Side-chain swaps in a nanobody against a Congregibacter DUF4174 protein

The surface covered by the binder is a short helical stretch and the loop that follows it, on a DUF4174 domain-containing protein from an unclassified Congregibacter. The binder is a nanobody (VHH). Structures and binding outcomes alike are computed predictions, and none has been measured.

Target sequence: MKKFLFALLSICVAATVSAQNSDLLTDLHELRWEYRILVVNEPEAPQELIVRLQDNAEALNERRLAWFMISGNELRSNYVGPVANELRNNILLRLDPAVNDVILMGLDGGVKARGDEIDLEALYGTIDAMPMRRSELRK

Starting nanobody: QVQLQESGGGLVQPGGSLRLSCAASGSTISIYPVGWYRQAPGKQRELVAAITISGRTIYADSVKGRFTISRDNAKNTVYLQMNSLKPEDTAVYYCTAVDLRTQTDYWGQGTQVTVSS

Co-folded model of the target and the binder:
């Protein structure tokens, strides 16, 4: 991995990755080191889930958790920045989630947990055990 | 590490067809999600079609019904069949594979598709 960054340095005098609409989020890997990520694919009751996530916004935001829920052709999120139309398809390509998949990604972009149901208490426990989260709590 | 080589691009008239190939070496293509991206001059690169490890196919709205992605594991190759081509499809087409363990993207060098009357 890495390598993308180092390859740009090695070859890329032409590291002119197009910055057109560079404010748009096109892929979740762009959130590395800023957010932990929860992806929920095709949940059985998406509106009830959104209400639960919204009711827990303070705890989720304090953990820097950005959630993304795919339901049909729709993508919903607590991410407040602008989102490209391609984001949903890029999520599906990278994660290949099954129906009802719940996927937690850490700050490094790695998948840390996967399940078929959201348990917010278990989610908080998983995040709070991560080394970078424990470092944040000592600040 | 997987290496990807695209082929099958060229010049074609509107309404014509092309089949792009993405041949993989160094690893087995079926363990990666594979995407076809395209980039036209002055535009952002966009995902056109993808096939996941489980075989789910994904298409941009602009190509649904005209393009078909497929994977041939025996030939270690992913194809993009492009039918009913339009001038707006003119771009460099890139094949990508994603290593899900590391989230590393592997890219081919690209193949030019030009649709011109």
């Amino acid at each position: 991995m890495k390598k993308f960054l180092f390859a740009l340095l090695s070859i890329c005098v032409a590291a002119t990755v197009s910055a057109q609409n560079s404010d748009l989020l096109t892929d979740l890997h762009e959130l590395r080191w800023e957010y932990r990520i929860l992806v929920v694919n095709e949940p059985e009751a998406p509106q009830e889930l959104i209400v639960r996530l919204q009711d827990n916004a303070e705890a989720l935001n304090e953990r820097r958790l950005a959630w993304f829920m795919i339901s049909g052709n729709e993508l919903r999120s607590n991410y407040v920045g602008p989102v490209a139309n391609e984001l949903r398809n890029n999520i599906l390509l990278r994660l290949d989630p099954a129906v009802n998949d719940v996927i937690l990604m850490g700050l490094d972009g790695g998948v840390k947990a996967r399940g078929d149901e959201i348990d917010l208490e278990a989610l908080y426990g998983t995040i709070d055990a991560m080394p970078m989260r424990r470092s944040e709590l000592r600040k | 590490q997987v290496q990807l080589q695209e082929s099958g691009g060229g010049l074609v008239q509107p309404g014509g067809s092309l089949r792009l190939s993405c041949a993989a070496s160094g690893s087995t293509i079926s363990i990666y999600p594979v995407g076809w991206y395209r980039q036209a001059p002055g535009k952002q690169r966009e995902l056109v079609a993808a096939i996941t490890i489980s075989g789910r196919t994904i298409y941009a709205d602009s190509v649904k019904g005209r393009f078909t992605i497929s994977r041939d594991n025996a030939k270690n190759t992913v194809y993009l069949q492009m039918n009913s081509l339009k001038p707006e499809d003119t771009a460099v087409y890139y094949c990508t594979a994603v290593d899900l363990r590391t989230q590393t993207d592997y890219w081919g060098q690209g193949t030019q598709v030009t649709v011109s009357s």

Residues are numbered sequentially along each chain, without an antibody numbering scheme. Initially, the binder's Pro33, Leu47, Ala50 and Ile58 gather around target Leu93, while its Thr52 and Ser54 hydrogen-bond to target Asp96 and its Asp105 forms a salt bridge with target Arg94. Each step makes one swap in the baseline, the best design so far, and is judged against it.

1. Following Ala50→Met in CDR2, the target is predicted to be bound worse than by the baseline. The alanine rests against target Leu93, whereas the methionine variant cannot be placed reliably on the target. A methyl group may be about all this space accommodates, and Ala50 stays.

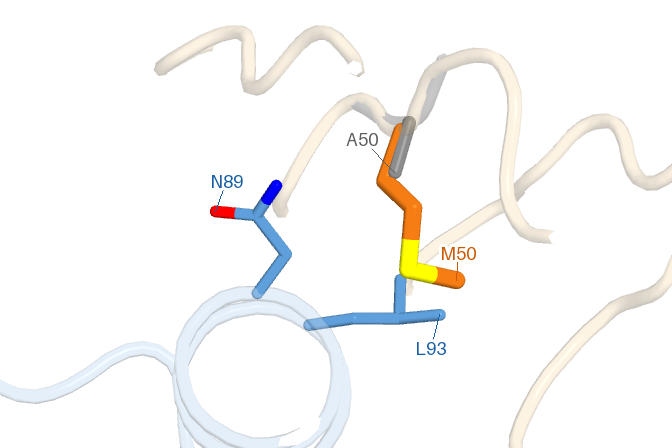
Ala50→Met laid onto the earlier design's pose, with the old side chain gray, the new one orange, and target Asn89 and Leu93 blue. In every panel, a dashed line is a polar contact in that particular model; the description keeps to bonds found in a majority of the models.

2. The short version for Thr52→Trp, also in CDR2: likely worse binding. The threonine lies against target Asp96 and hydrogen-bonds to it, but with tryptophan no dependable complex emerges. A large indole plausibly crowds the site while removing a hydroxyl suited to the carboxylate. The baseline keeps threonine.

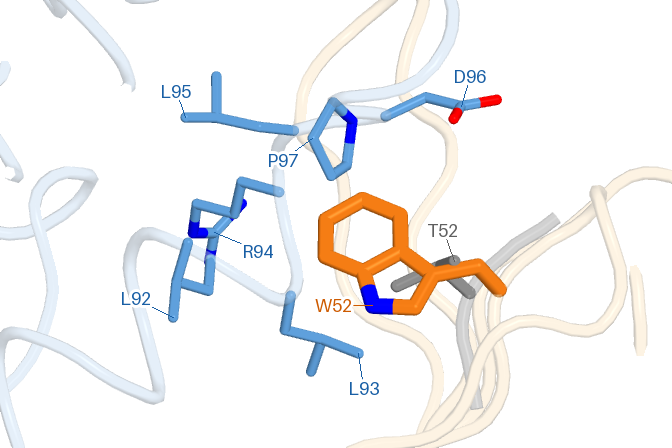
Thr52→Trp beside the target stretch from Leu92 to Pro97.

3. The CDR2 variant Ile58→Gly is assessed next, and its predicted binding is far stronger than that of the baseline. Isoleucine presses against target Asn89, Leu92 and Leu93, while glycine only grazes Arg88 and Asn89. The nanobody resettles: its Tyr37 now meets target Leu93 and hydrogen-bonds to Arg94, and its Pro33 reaches Asp96. Binder Ala50 leaves Leu93, and the hydrogen bonds to Asp96 from Thr52 and the Ser54 backbone disappear. The inference is that isoleucine, despite its contacts, obstructs a better overall fit. Gly58 is carried forward.

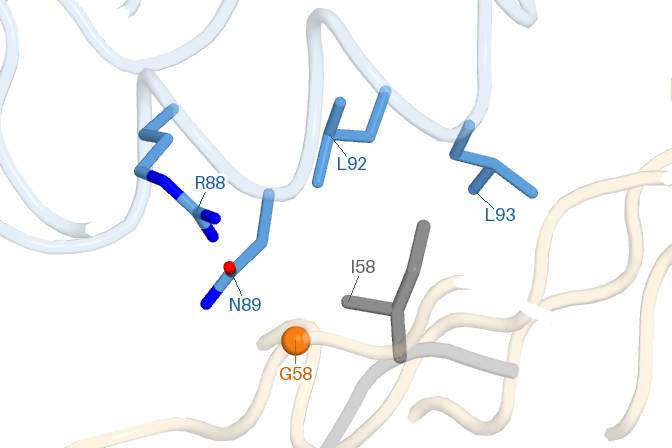
Ile58→Gly with target Arg88, Asn89, Leu92 and Leu93.

4. Binding to the target after Tyr59→Pro in CDR2: reduced, in the prediction. Both residues make a backbone hydrogen bond to target Asn89, and in the variant binder Gly58 does so too, although binder Tyr37 loses its bond to target Arg94. These contacts do not clearly explain the decline; proline may constrain the backbone unfavorably. Tyr59 remains.

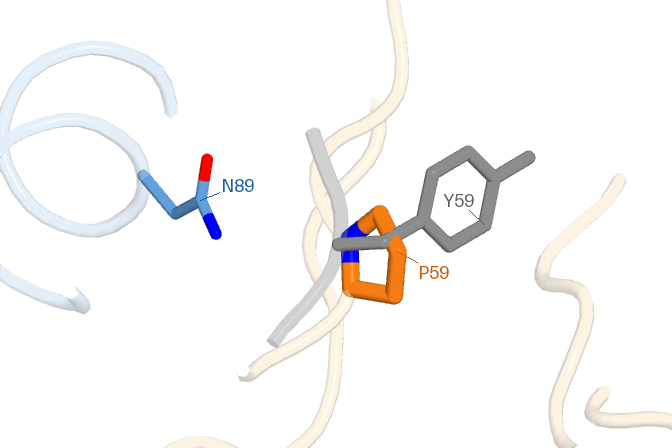
Tyr59→Pro next to target Asn89.

5. Of the baseline and the CDR2 variant Thr57→Asn, neither is expected to be the better binder. Both residues merely brush target Arg88 and Leu92, so exchanging one small polar side chain for another probably matters little. The bond from binder Tyr37 to target Arg94 is again absent, here at no evident cost. The baseline stands.

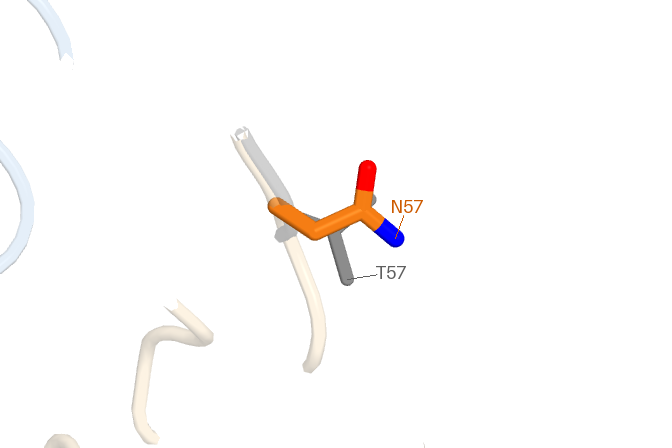
Thr57→Asn, with no target residue near enough to be drawn.

6. In silico, Gly58→Asn should greatly lower affinity for the target. Glycine skims target Arg88 and Asn89, whereas the asparagine variant finds no convincing docked arrangement. Together with step 3, this suggests that a side chain here, polar or hydrophobic, hinders the approach to the helix. Glycine is retained.

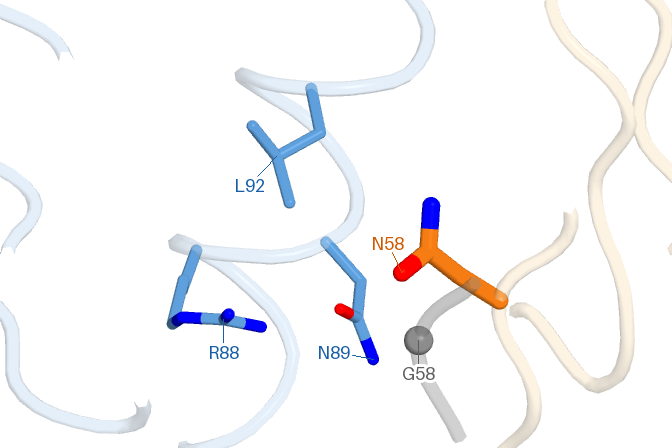
Gly58→Asn with target Arg88, Asn89 and Leu92.

7. After Pro33→Tyr in CDR1, the target is expected to be bound far worse than by the baseline. Proline sits against both target Leu93 and Asp96, and with tyrosine the position of the nanobody becomes uncertain. The compact ring seems to fit a space that cannot take a projecting aromatic group, and Pro33 stays.

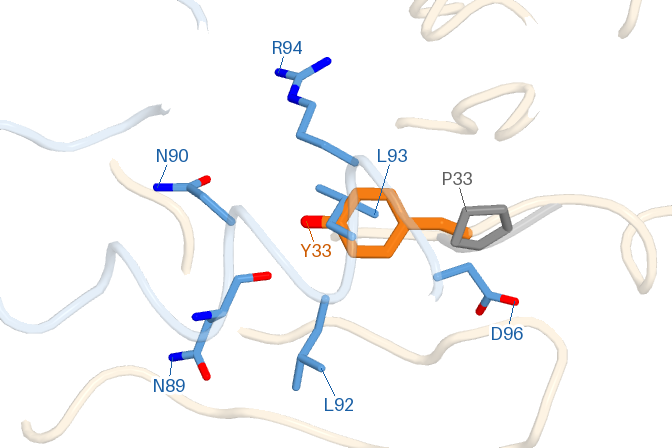
Pro33→Tyr superimposed on the earlier design's pose, among target Asn89, Asn90, Leu92, Leu93, Arg94 and Asp96.

8. In brief, Thr96→Asn in the binder's CDR3 likely means much worse binding. Either residue has only glancing contact with target Leu93, yet the nanobody moves, separating its Pro33 from target Asp96 and its Tyr37 from the hydrogen bond with Arg94. The effect is probably indirect, perhaps because the β-branched threonine supports the base of CDR3. The swap is dropped.

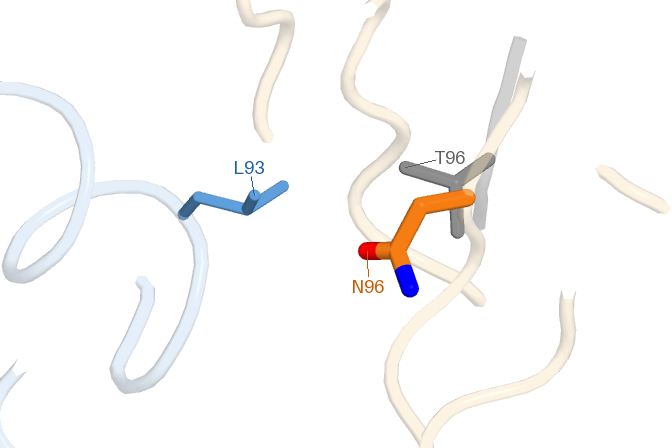
Binder Thr96→Asn near target Leu93.

9. For Leu100→Lys in CDR3, computed binding is stronger than that of the baseline. Leucine by now lies along target Leu95 and Asp96. Lysine preserves those contacts, as its long aliphatic stem allows, and adds a salt bridge to Asp96. That pairing may outweigh both the nearby positive charge of target Arg114 and the loss of binder Tyr37's bond to Arg94. Lys100 joins the baseline.

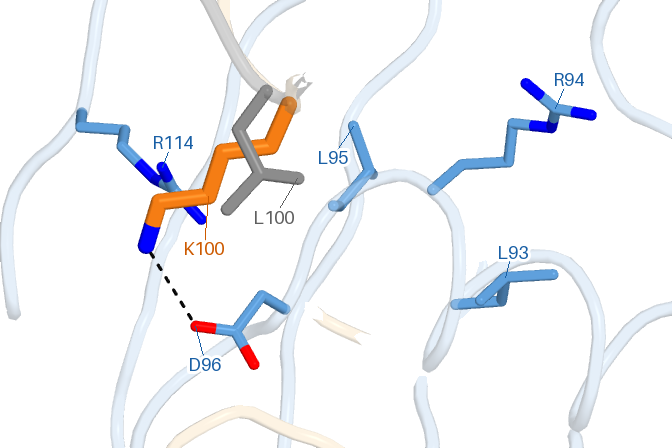
Leu100→Lys with target Leu93, Arg94, Leu95, Asp96 and Arg114.

10. Predicted binding after Val34→Tyr in CDR1: reduced, tentatively. Tyrosine, like valine, is only marginally in contact with target Leu93, and binder Lys100 even gains a hydrogen bond to the backbone of target Asp96. The contacts therefore leave the result unexplained, though a bulkier residue could disturb the nanobody's own packing. Val34 is kept.

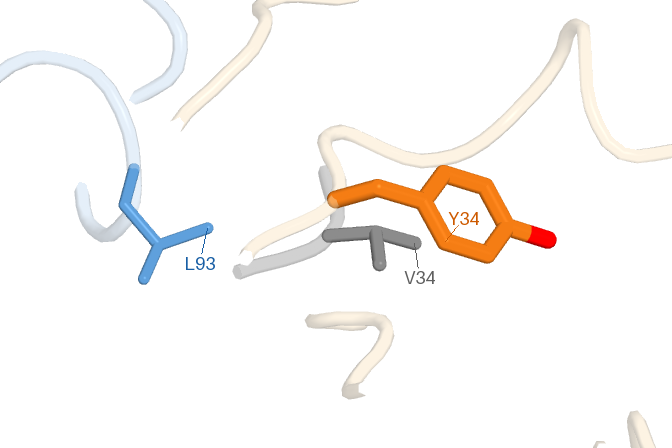
Val34→Tyr near target Leu93.

11. Between the baseline and the CDR2 variant Ile53→Ser, the better predicted binder is the variant. Isoleucine hydrogen-bonds to target Asp96 through the backbone and otherwise just leans on it. Serine keeps the backbone bond and adds another through its hydroxyl, which is presumably a better neighbor for a carboxylate than a hydrocarbon is. Ser53 is adopted.

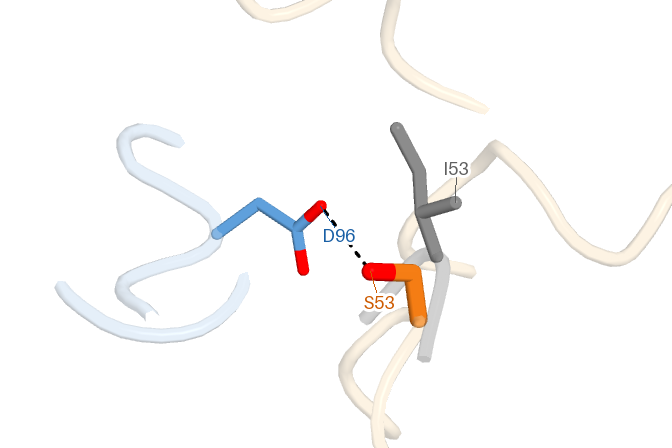
Ile53→Ser beside target Asp96.

12. In silico, Tyr59→Arg should not appreciably alter affinity for the target. Tyrosine at this stage makes backbone hydrogen bonds to target Asn85 and Asn89, and arginine retains only the bond to Asn89. Read with step 4, this suggests that the position works mainly through its backbone, tolerating a different side chain better than it tolerates proline's ring. The baseline keeps tyrosine.

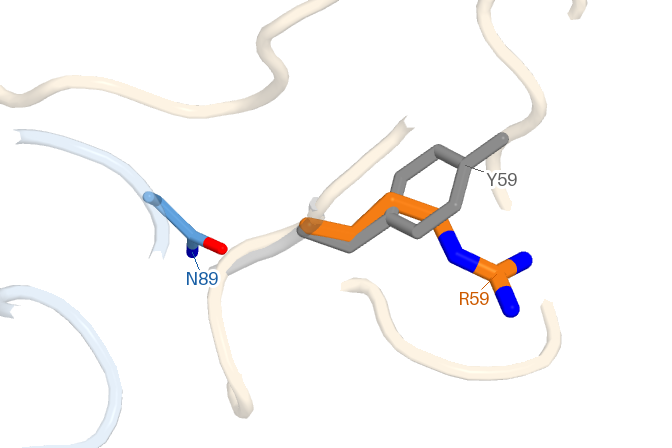
Tyr59→Arg next to target Asn89.

13. With Pro33→Gln, the target is predicted to be held far less well than by the baseline. Proline still touches target Leu93 and Asp96, while the glutamine variant yields no trustworthy complex. Since a flexible polar residue fares as poorly as tyrosine, proline's compactness, its shaping of CDR1, or both appear to matter. It stays in place.

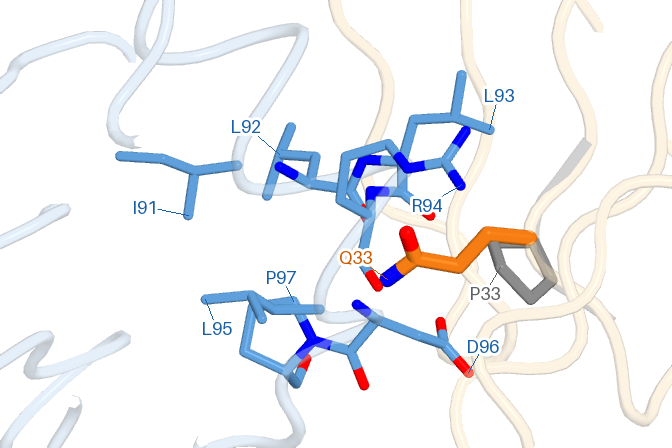
Pro33→Gln overlaid on the earlier design's pose, alongside the target stretch from Ile91 to Pro97.

14. The verdict on Gly58→Tyr: likely worse binding. Where glycine scarcely reaches target Arg88, Asn89 and Leu92, tyrosine lies firmly against the latter two, and the nanobody is displaced. Several starting contacts return, with binder Ala50 on target Leu93 and binder Thr52 touching and hydrogen-bonding to Asp96. Meanwhile binder Pro33 leaves Asp96, Tyr37 leaves Leu93 and Thr52 leaves Leu92. A side chain here again seems to prevent the favored seating, although size alone cannot explain why asparagine is more damaging. Gly58 remains.

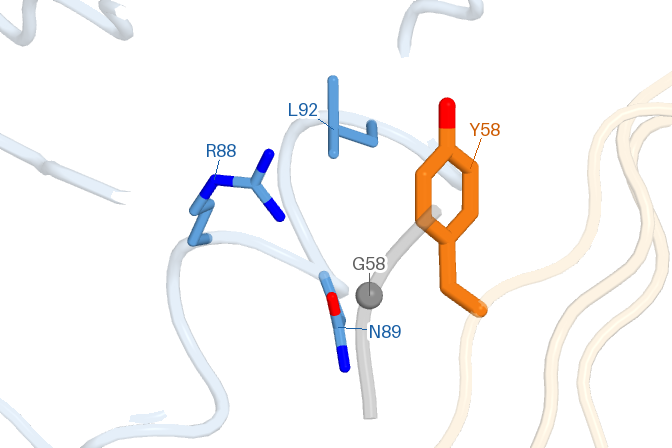
Gly58→Tyr with target Arg88, Asn89 and Leu92.

15. The CDR2 variant Arg56→Gln has stronger modelled binding than the baseline. Arginine rests on target Glu42, forms a salt bridge with it and hydrogen-bonds to the Gly72 backbone, but also lies near the like-charged Arg88. Glutamine hydrogen-bonds to target Asn41 and Glu42 and contacts Leu92, while binder Thr52 comes against target Asp96. A neutral amide plausibly supplies polar contacts without the repulsion, repaying the lost salt bridge. Gln56 is carried forward.

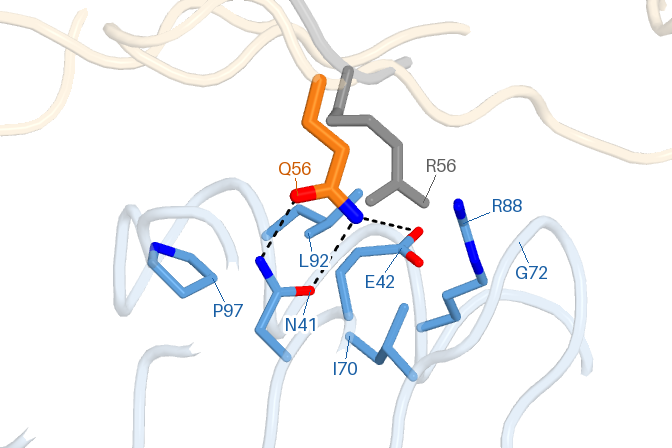
Arg56→Gln among target Asn41, Glu42, Ile70, Gly72, Arg88, Leu92 and Pro97.

16. Expected binding after Lys100→Val: essentially unchanged. Valine gives up the salt bridge to target Asp96, but avoids the like charge of Arg114 and lies along Arg94, Leu95 and Asp96. These changes may cancel, so a positive charge is apparently not essential here. The contacts do not settle why valine matches lysine when leucine, in an earlier baseline, falls short. Lys100 is retained.

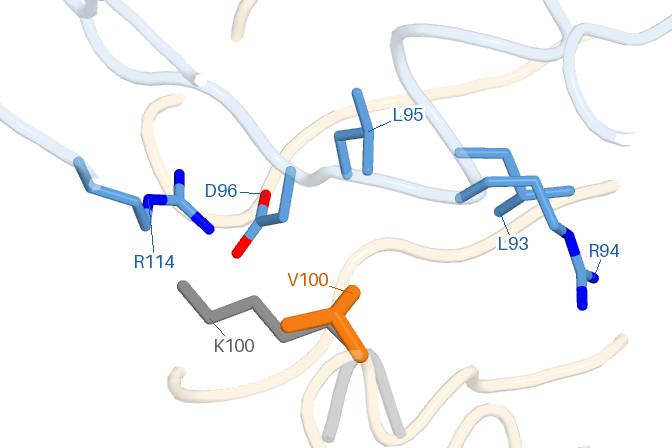
Lys100→Val with target Leu93, Arg94, Leu95, Asp96 and Arg114.

The best design overall is the one reached at step 15, carrying Ile53→Ser/Arg56→Gln/Ile58→Gly/Leu100→Lys. It is predicted to bind far better than the starting nanobody, and its interface is modelled with confidence.

Final nanobody: QVQLQESGGGLVQPGGSLRLSCAASGSTISIYPVGWYRQAPGKQRELVAAITSSGQTGYADSVKGRFTISRDNAKNTVYLQMNSLKPEDTAVYYCTAVDKRTQTDYWGQGTQVTVSS

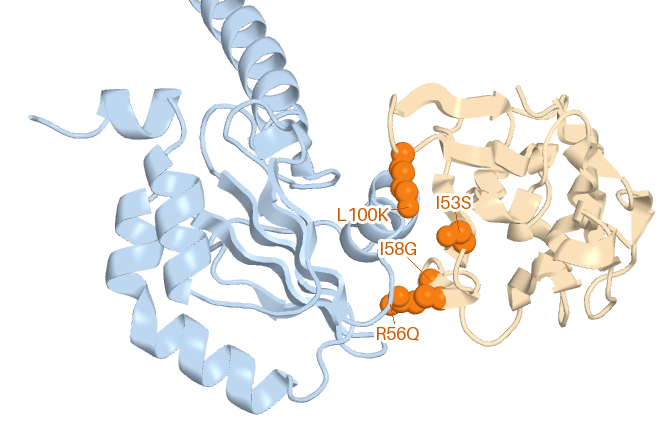
The whole final complex, with the target pale blue, the binder pale orange and the side chains that differ from the start as orange spheres.

The predictions favor a binder that surrounds target Leu93 with nonpolar surface, here from Pro33, Tyr37, Leu47 and Val98, and leaves room for the helix by having glycine at position 58. Target Asp96 is best met by a small hydrogen-bonding residue at binder position 53, with Thr52 alongside and either lysine or valine at 100. Near target Asn41, Glu42 and Arg88, neutral glutamine is preferred to arginine at binder position 56. In the final model, the binder backbone at 57 and 59 also bonds to target Arg88 and Asn89, Asp61 bonds to target Asn85, and Gln103 and Asp105 engage target Arg94, although the last three binder residues are untested by any swap. The predictions disfavor a side chain at binder position 58, replacement of Pro33, added bulk at 34, 50 or 52, proline at 59 and asparagine in place of Thr96.